# Reshaping a minibinder against DCC1

A tyrosine stands out among the leucines and valines of a largely helical site on the target, sister chromatid cohesion protein DCC1 from Decapoda. The binder is a 73-residue minibinder that meets this site with two helices.

Target sequence: MAQCLDYHLHPMHAEREEDGYSLHALNGDKVCRLYGEVLLRTARGMKLDEFNTMWKNSVPKGLITNLNQLNGLVLLDRSSPATVITYFPASELPLDIKSRLETLFDVQEKWTYDEIRPFLDDLADSKNPVSTLLMKHARGFTVDGTKYYSERYSK

Starting binder: SRRRRRRELRRIARMIRLAKRRLQEVIAEFEDVVANGGGEDAEERAEELAIEIIVLKVIIRRLGEFYQRVARQ

All structures and binding effects described here are computed predictions, not measurements.

At the start, binder helix 2 lays Val55, Leu56, Val58 and Ile59 across that tyrosine, target Tyr35, and its neighbours Leu34, Val38 and Leu39. Helix 1 reaches target Thr42, Ala43, Met46 and Glu50. Each design is built on, and compared with, the best so far, called the reference.

## Design 1: I59F+F66H

Predicted binding is greatly reduced by I59F+F66H, both in helix 2. Phe59 adds target Val38 to isoleucine's contact with Leu39, but His66 loses phenylalanine's packing against target Glu50 and Met54. The binder shifts, and helix 1 gives up contacts with target Thr42 and Met46.

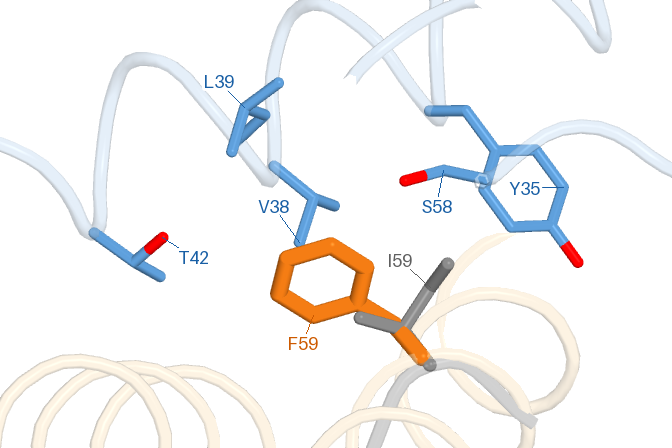
I59F near target Val38 and Leu39, with the old binder overlaid on the new pose (old side chain gray, new orange, target residues blue). Dashes in these pictures mark polar contacts in a single prediction; the text goes by what most predictions agree on, which may be fewer bonds.

## Design 2: M15T+V55H+R62Q

M15T+V55H+R62Q is predicted to be very harmful. In the reference, Met15 touches target Ala43 and Met46, Val55 nestles among target Leu34, Tyr35 and Val38, and Arg62 hydrogen-bonds to the backbone of target Asn57. The variant cannot be placed reliably, so a poor match between polar groups and hydrophobic surfaces is only an inference.

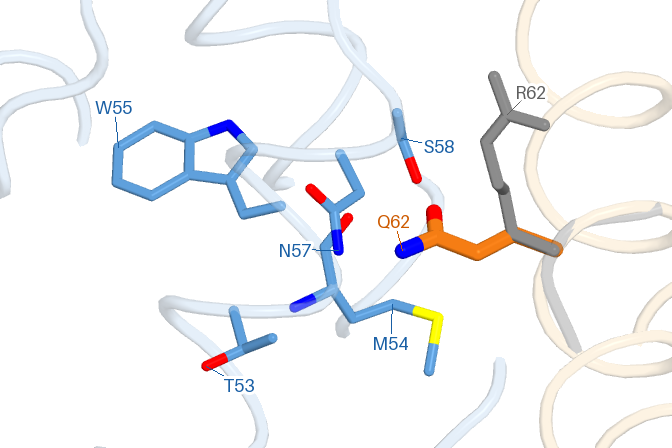
R62Q near target Asn57 and Ser58, with the variant overlaid on the earlier pose.

## Design 3: V58H+L63H

With V58H+L63H in helix 2, computed binding goes up. Val58 rested against target Tyr35 and Ser58; His58 packs against Tyr35 and Pro60 and hydrogen-bonds to the tyrosine. His63 keeps leucine's contact with target Met54 and adds Asn57 and Ser58.

Histidine's flat, polar ring plausibly suits this mixed surface, although neither substitution is tested alone. The pose shifts, costing binder Arg11 its salt bridge to target Glu50. This design becomes the reference.

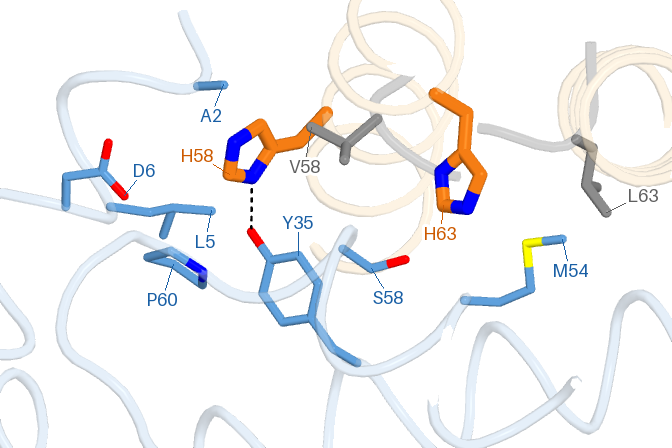
V58H+L63H among target Tyr35, Met54, Ser58 and Pro60.

## Design 4: I59F+R69Y

Computed binding goes down sharply with I59F+R69Y. Ile59 sat against target Tyr35, Val38 and Leu39, whereas Phe59 misses the tyrosine. Tyr69 loses arginine's faint contact with target Asn57. The binder moves and its Glu52 loses a salt bridge to target Arg41, perhaps because the phenyl ring fits awkwardly.

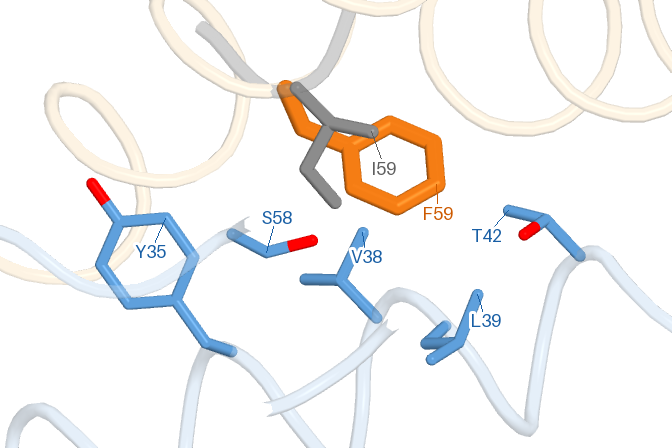
I59F beside target Tyr35, Val38 and Leu39.

## Design 5: L18A+L56R+R61W

L18A+L56R+R61W strongly reduces predicted binding, and no dependable pose emerges. Leu18 only grazed target Thr42 and Ala43, and Arg61 had no stable partner, but Leu56 covered target Val38. Putting a charge against that valine is a plausible cause, though not an isolated one.

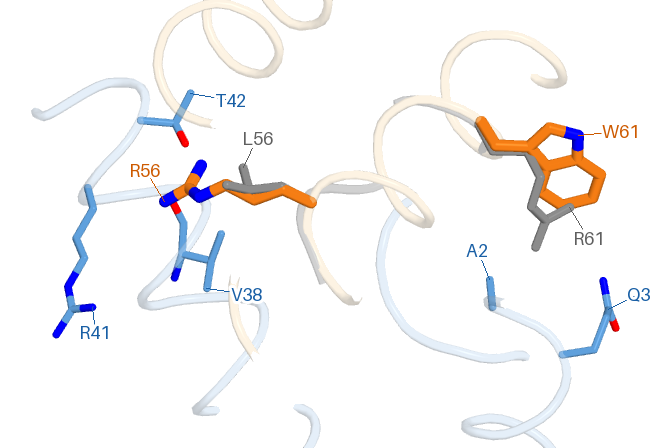
L56R+R61W near target Gln3, Val38 and Arg41, with the variant overlaid on the earlier pose.

## Design 6: R11L+H58W+I59L

The prediction for R11L+H58W+I59L is a large loss of binding. Leu11 packs against target Glu50 and Met54, which arginine only brushed. Trp58 still touches target Tyr35, but hydrogen-bonds to the Ser58 backbone instead. Leu59 trades target Tyr35 and Leu39 for Ser58. The altered fit around the tyrosine may outweigh the added packing on helix 1.

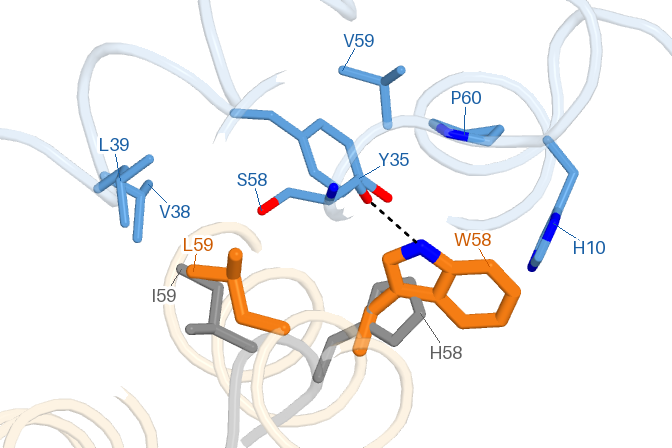
H58W+I59L among target Tyr35, Val38, Leu39 and Ser58.

## Design 7: I12V+R62K

I12V+R62K is predicted to be highly harmful. Binder position 12 skims target Met54 either way. Arg62 bonded to the backbone of target Asn57 and lay against Ser58; Lys62 bonds to the backbone of target Val59 in a shifted pose. The charge is preserved, so arginine's reach or broad guanidinium group may be what matters.

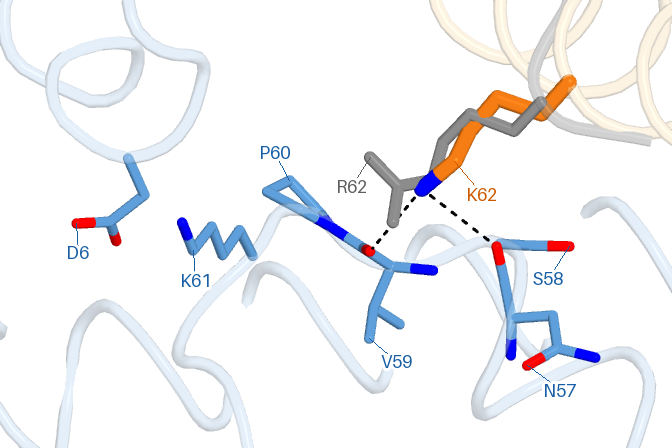
R62K beside target Asn57, Ser58 and Val59.

## Design 8: I59F+H63I

Predicted binding is reduced with I59F+H63I. Phe59 retains isoleucine's partners and adds target Ser58, while Ile63 loses histidine's contacts with target Met54 and Asn57. The binder shifts, and its Glu52 parts from target Val38 and Arg41. A local gain in packing can come with losses elsewhere.

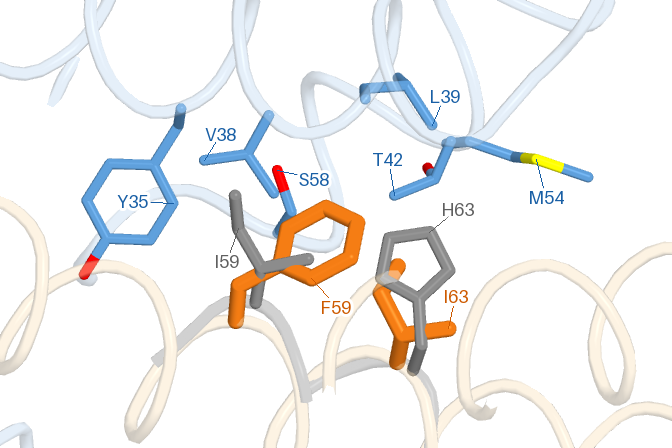
I59F+H63I near target Tyr35, Leu39, Met54 and Ser58, with the old binder overlaid on the new pose.

## Design 9: M15A+A19V+F66W

Predicted binding is improved with M15A+A19V+F66W. On helix 1, Ala15 keeps methionine's contact with target Met54 but releases Leu39, and Val19, like alanine, lies only lightly on the target. On helix 2, Trp66 covers target Thr53 and Asn57, as phenylalanine did.

Binder Leu18 now packs against target Thr42, and binder Ile59 exchanges target Val38 for Ser58. A smaller residue at 15 may let the helix settle, and a broader ring at 66 may bury more surface, but the contacts single out neither. This design becomes the reference.

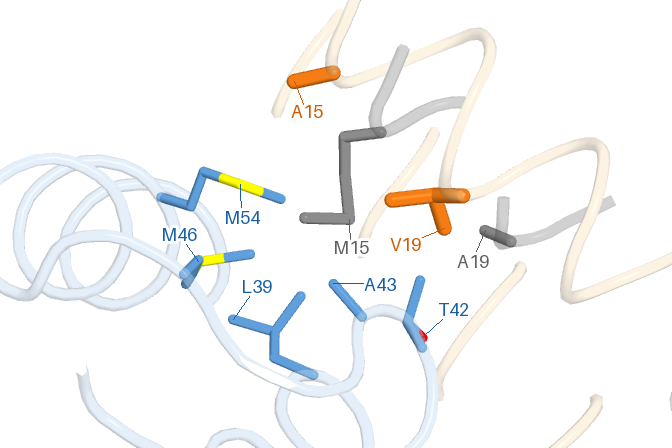
M15A+A19V near target Leu39, Thr42 and Met54.

## Design 10: R22L+E47D+I51V

Computed binding goes down with R22L+E47D+I51V. Leu22 touches target Thr42 as arginine did, and neither acid at 47 has a lasting partner. Val51, however, loses isoleucine's packing against target Leu5 and Leu34, suggesting that the shorter side chain cannot reach this hydrophobic patch.

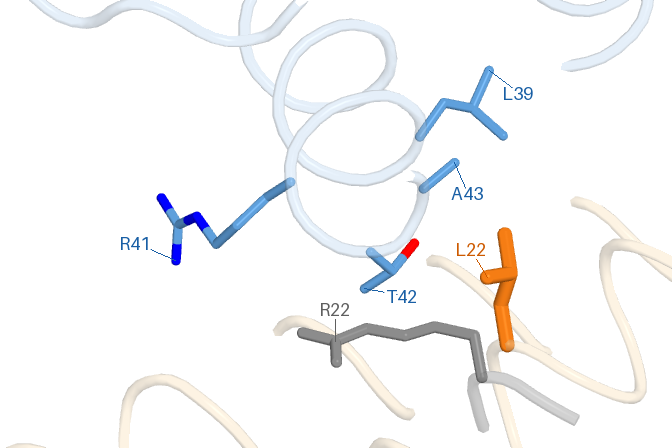
R22L beside target Arg41 and Thr42.

## Design 11: R22Y+E47I+I59L

R22Y+E47I+I59L brings a steep fall in predicted binding. Previously, Arg22 leaned on target Thr42, Glu47 was unengaged, and Ile59 fitted among target Tyr35, Leu39 and Ser58. The new pose is too uncertain to explain the loss, although I59L also appears in design 6, hinting that isoleucine's shape matters.

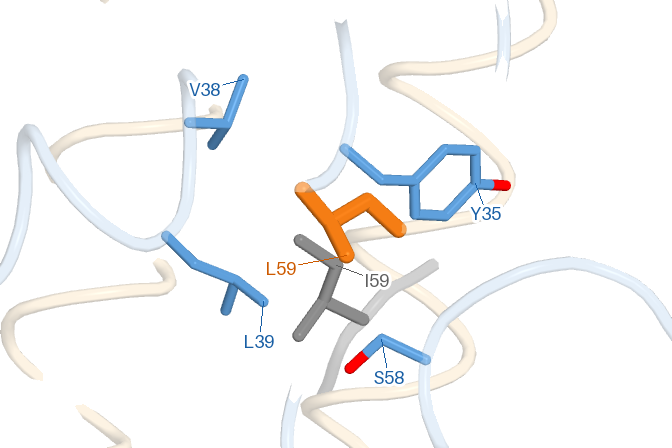
I59L among target Tyr35, Val38, Leu39 and Ser58.

## Design 12: H58Y+H63E

H58Y+H63E is predicted to be very harmful. Tyr58 keeps the packing against target Tyr35 and Pro60 and reaches His8, but lacks histidine's hydrogen bond. Glu63 bonds to target Ser58 while leaving Met54, and binder Arg69 loses its bond to target Asn57. The missing bonds, or the cost of partly burying a charge, could be responsible.

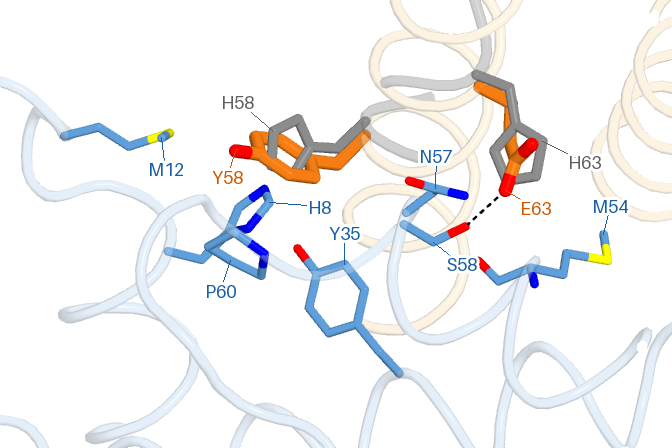
H58Y+H63E near target His8, Tyr35, Met54 and Ser58.

## Design 13: R17E+V19A+H63L

R17E+V19A+H63L leaves predicted binding essentially unchanged. Binder position 17 stays out of contact, and 19 remains marginal. Leu63 only brushes target Met54 and Ser58, where histidine packed, but binder Trp66 gains target Met54 and binder Arg11 pairs with target Glu50. His63 and Val19 therefore look dispensable, though compensation is possible. The reference stays.

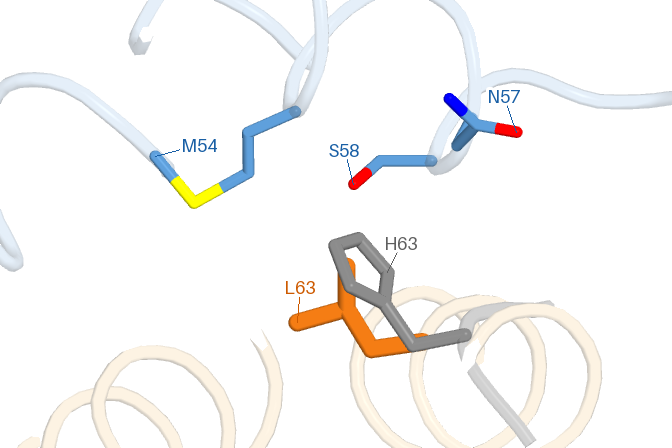
H63L beside target Met54, Asn57 and Ser58.

## Design 14: V19H+R22D+W66Y

With V19H+R22D+W66Y, computed binding drops a long way. His19 reaches target Leu39, and Asp22 keeps target Thr42 while adding a salt bridge to Arg41. But Tyr66 loses tryptophan's hold on target Thr53 and Asn57, and the pose shifts, separating binder Ala15 from target Met54 and binder His58 from target Pro60. The new charge pair apparently cannot repay the lost packing.

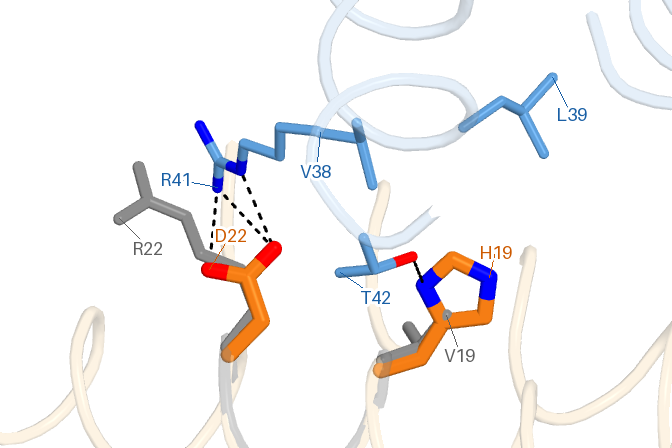
V19H+R22D near target Leu39, Arg41 and Thr42, with the old binder overlaid on the new pose.

## Design 15: E47R+I54A

E47R+I54A is predicted to be harmless. Neither helix 2 position holds a consistent target contact before or after, which probably explains why a charge reversal and a truncation are tolerated. Neither substitution is carried forward.

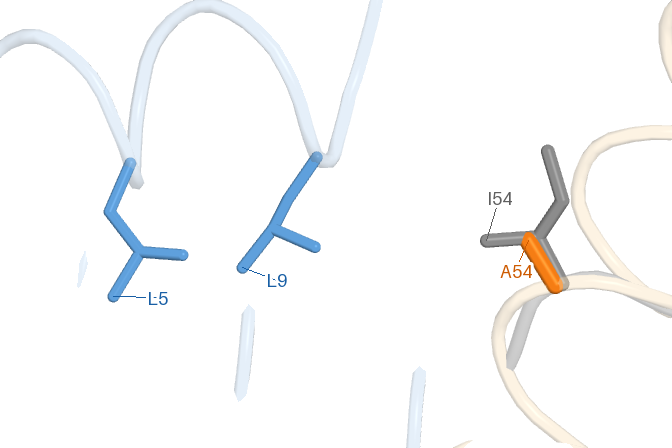
I54A near target Leu5 and Leu9.

## Design 16: V19L+E47Y

Computed binding stays about level with V19L+E47Y. Leu19 packs against target Thr42, which valine only skimmed, and Tyr47 just reaches target Cys4. Binder Ile59 regains target Val38, while binder His63 loses target Met54. These changes may cancel out, and the reference is retained.

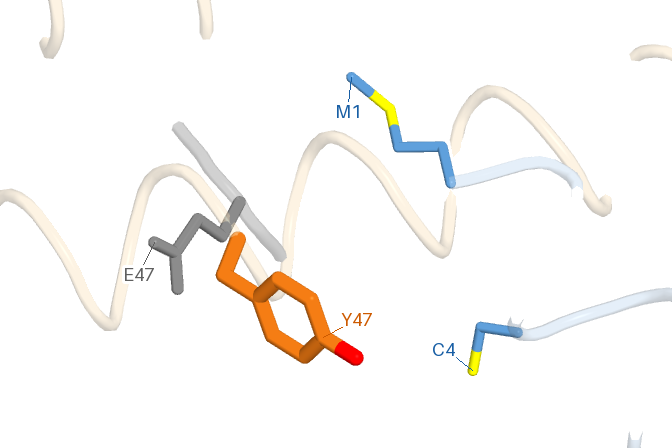
E47Y near target Met1 and Cys4.

## Design 17: R22S+H58Y+W66F

Predicted binding is much reduced by R22S+H58Y+W66F. Ser22 preserves the contact with target Thr42. Tyr58 again reaches target His8 but forms no hydrogen bond to Tyr35, and Phe66 keeps target Asn57 but loses Thr53. Binder Arg69 also loses its bond to target Asn57. The resemblance to design 12 casts suspicion on H58Y without isolating it.

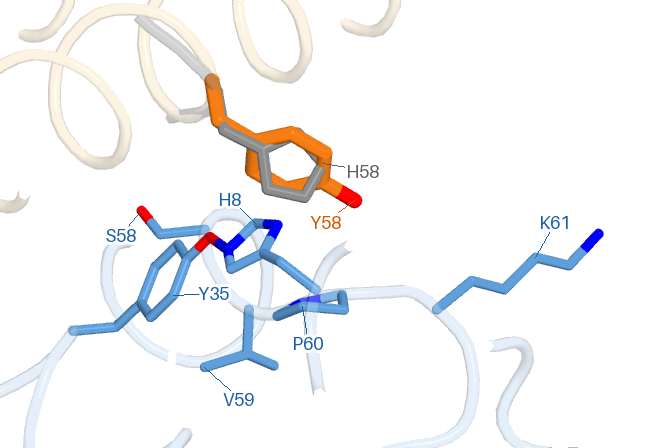
H58Y beside target His8, Tyr35 and Pro60.

## The resulting binder

Design 9 is the best overall. It carries M15A+A19V+V58H+L63H+F66W, and its predicted binding is greatly improved over the start, with a confidently modelled interface.

Final sequence: SRRRRRRELRRIARAIRLVKRRLQEVIAEFEDVVANGGGEDAEERAEELAIEIIVLKHIIRRHGEWYQRVARQ

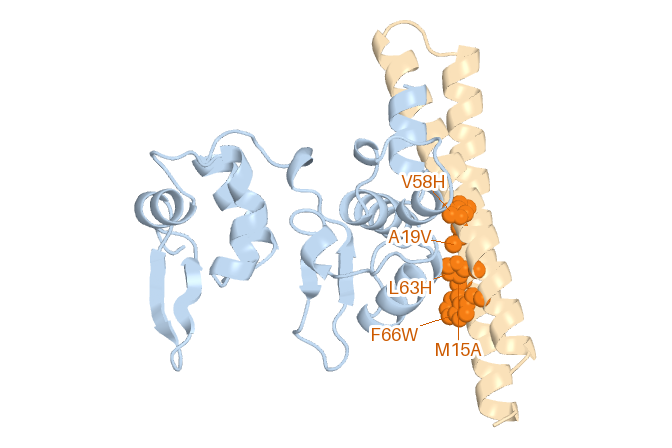
The whole final complex, with the target pale blue, the binder pale orange and side chains that differ from the start as orange spheres.

## What this target wants from a binder

The predictions favor a hydrophobic stripe on binder helix 2, in which Ile51, Val55, Leu56 and Ile59 cover target Leu5, Leu34, Tyr35, Val38 and Leu39. Around it they favor well-placed polar groups: His58 hydrogen-bonding to target Tyr35, Glu52 pairing with target Arg41, and Arg62 reaching the target backbone. Farther along, the broad ring of Trp66 covers target Thr53 and Asn57, and Arg69 bonds to that asparagine. Helix 1 adds support, with Ala15 on target Met54, and Leu18 and Arg22 on target Thr42.

Binder positions 17, 47 and 54 appear permissive. Position 19 accepts alanine, valine or leucine, and 63 accepts histidine or leucine.

The predictions disfavor designs with phenylalanine or leucine at binder position 59, larger rings at 58, lysine or glutamine at 62, smaller polar rings at 66, a shorter side chain at 51, or polar residues at 55 and 56. Because the substitutions come in groups, each of these preferences is an inference. Together they favor preserving the fit around target Tyr35 over simply adding contacts.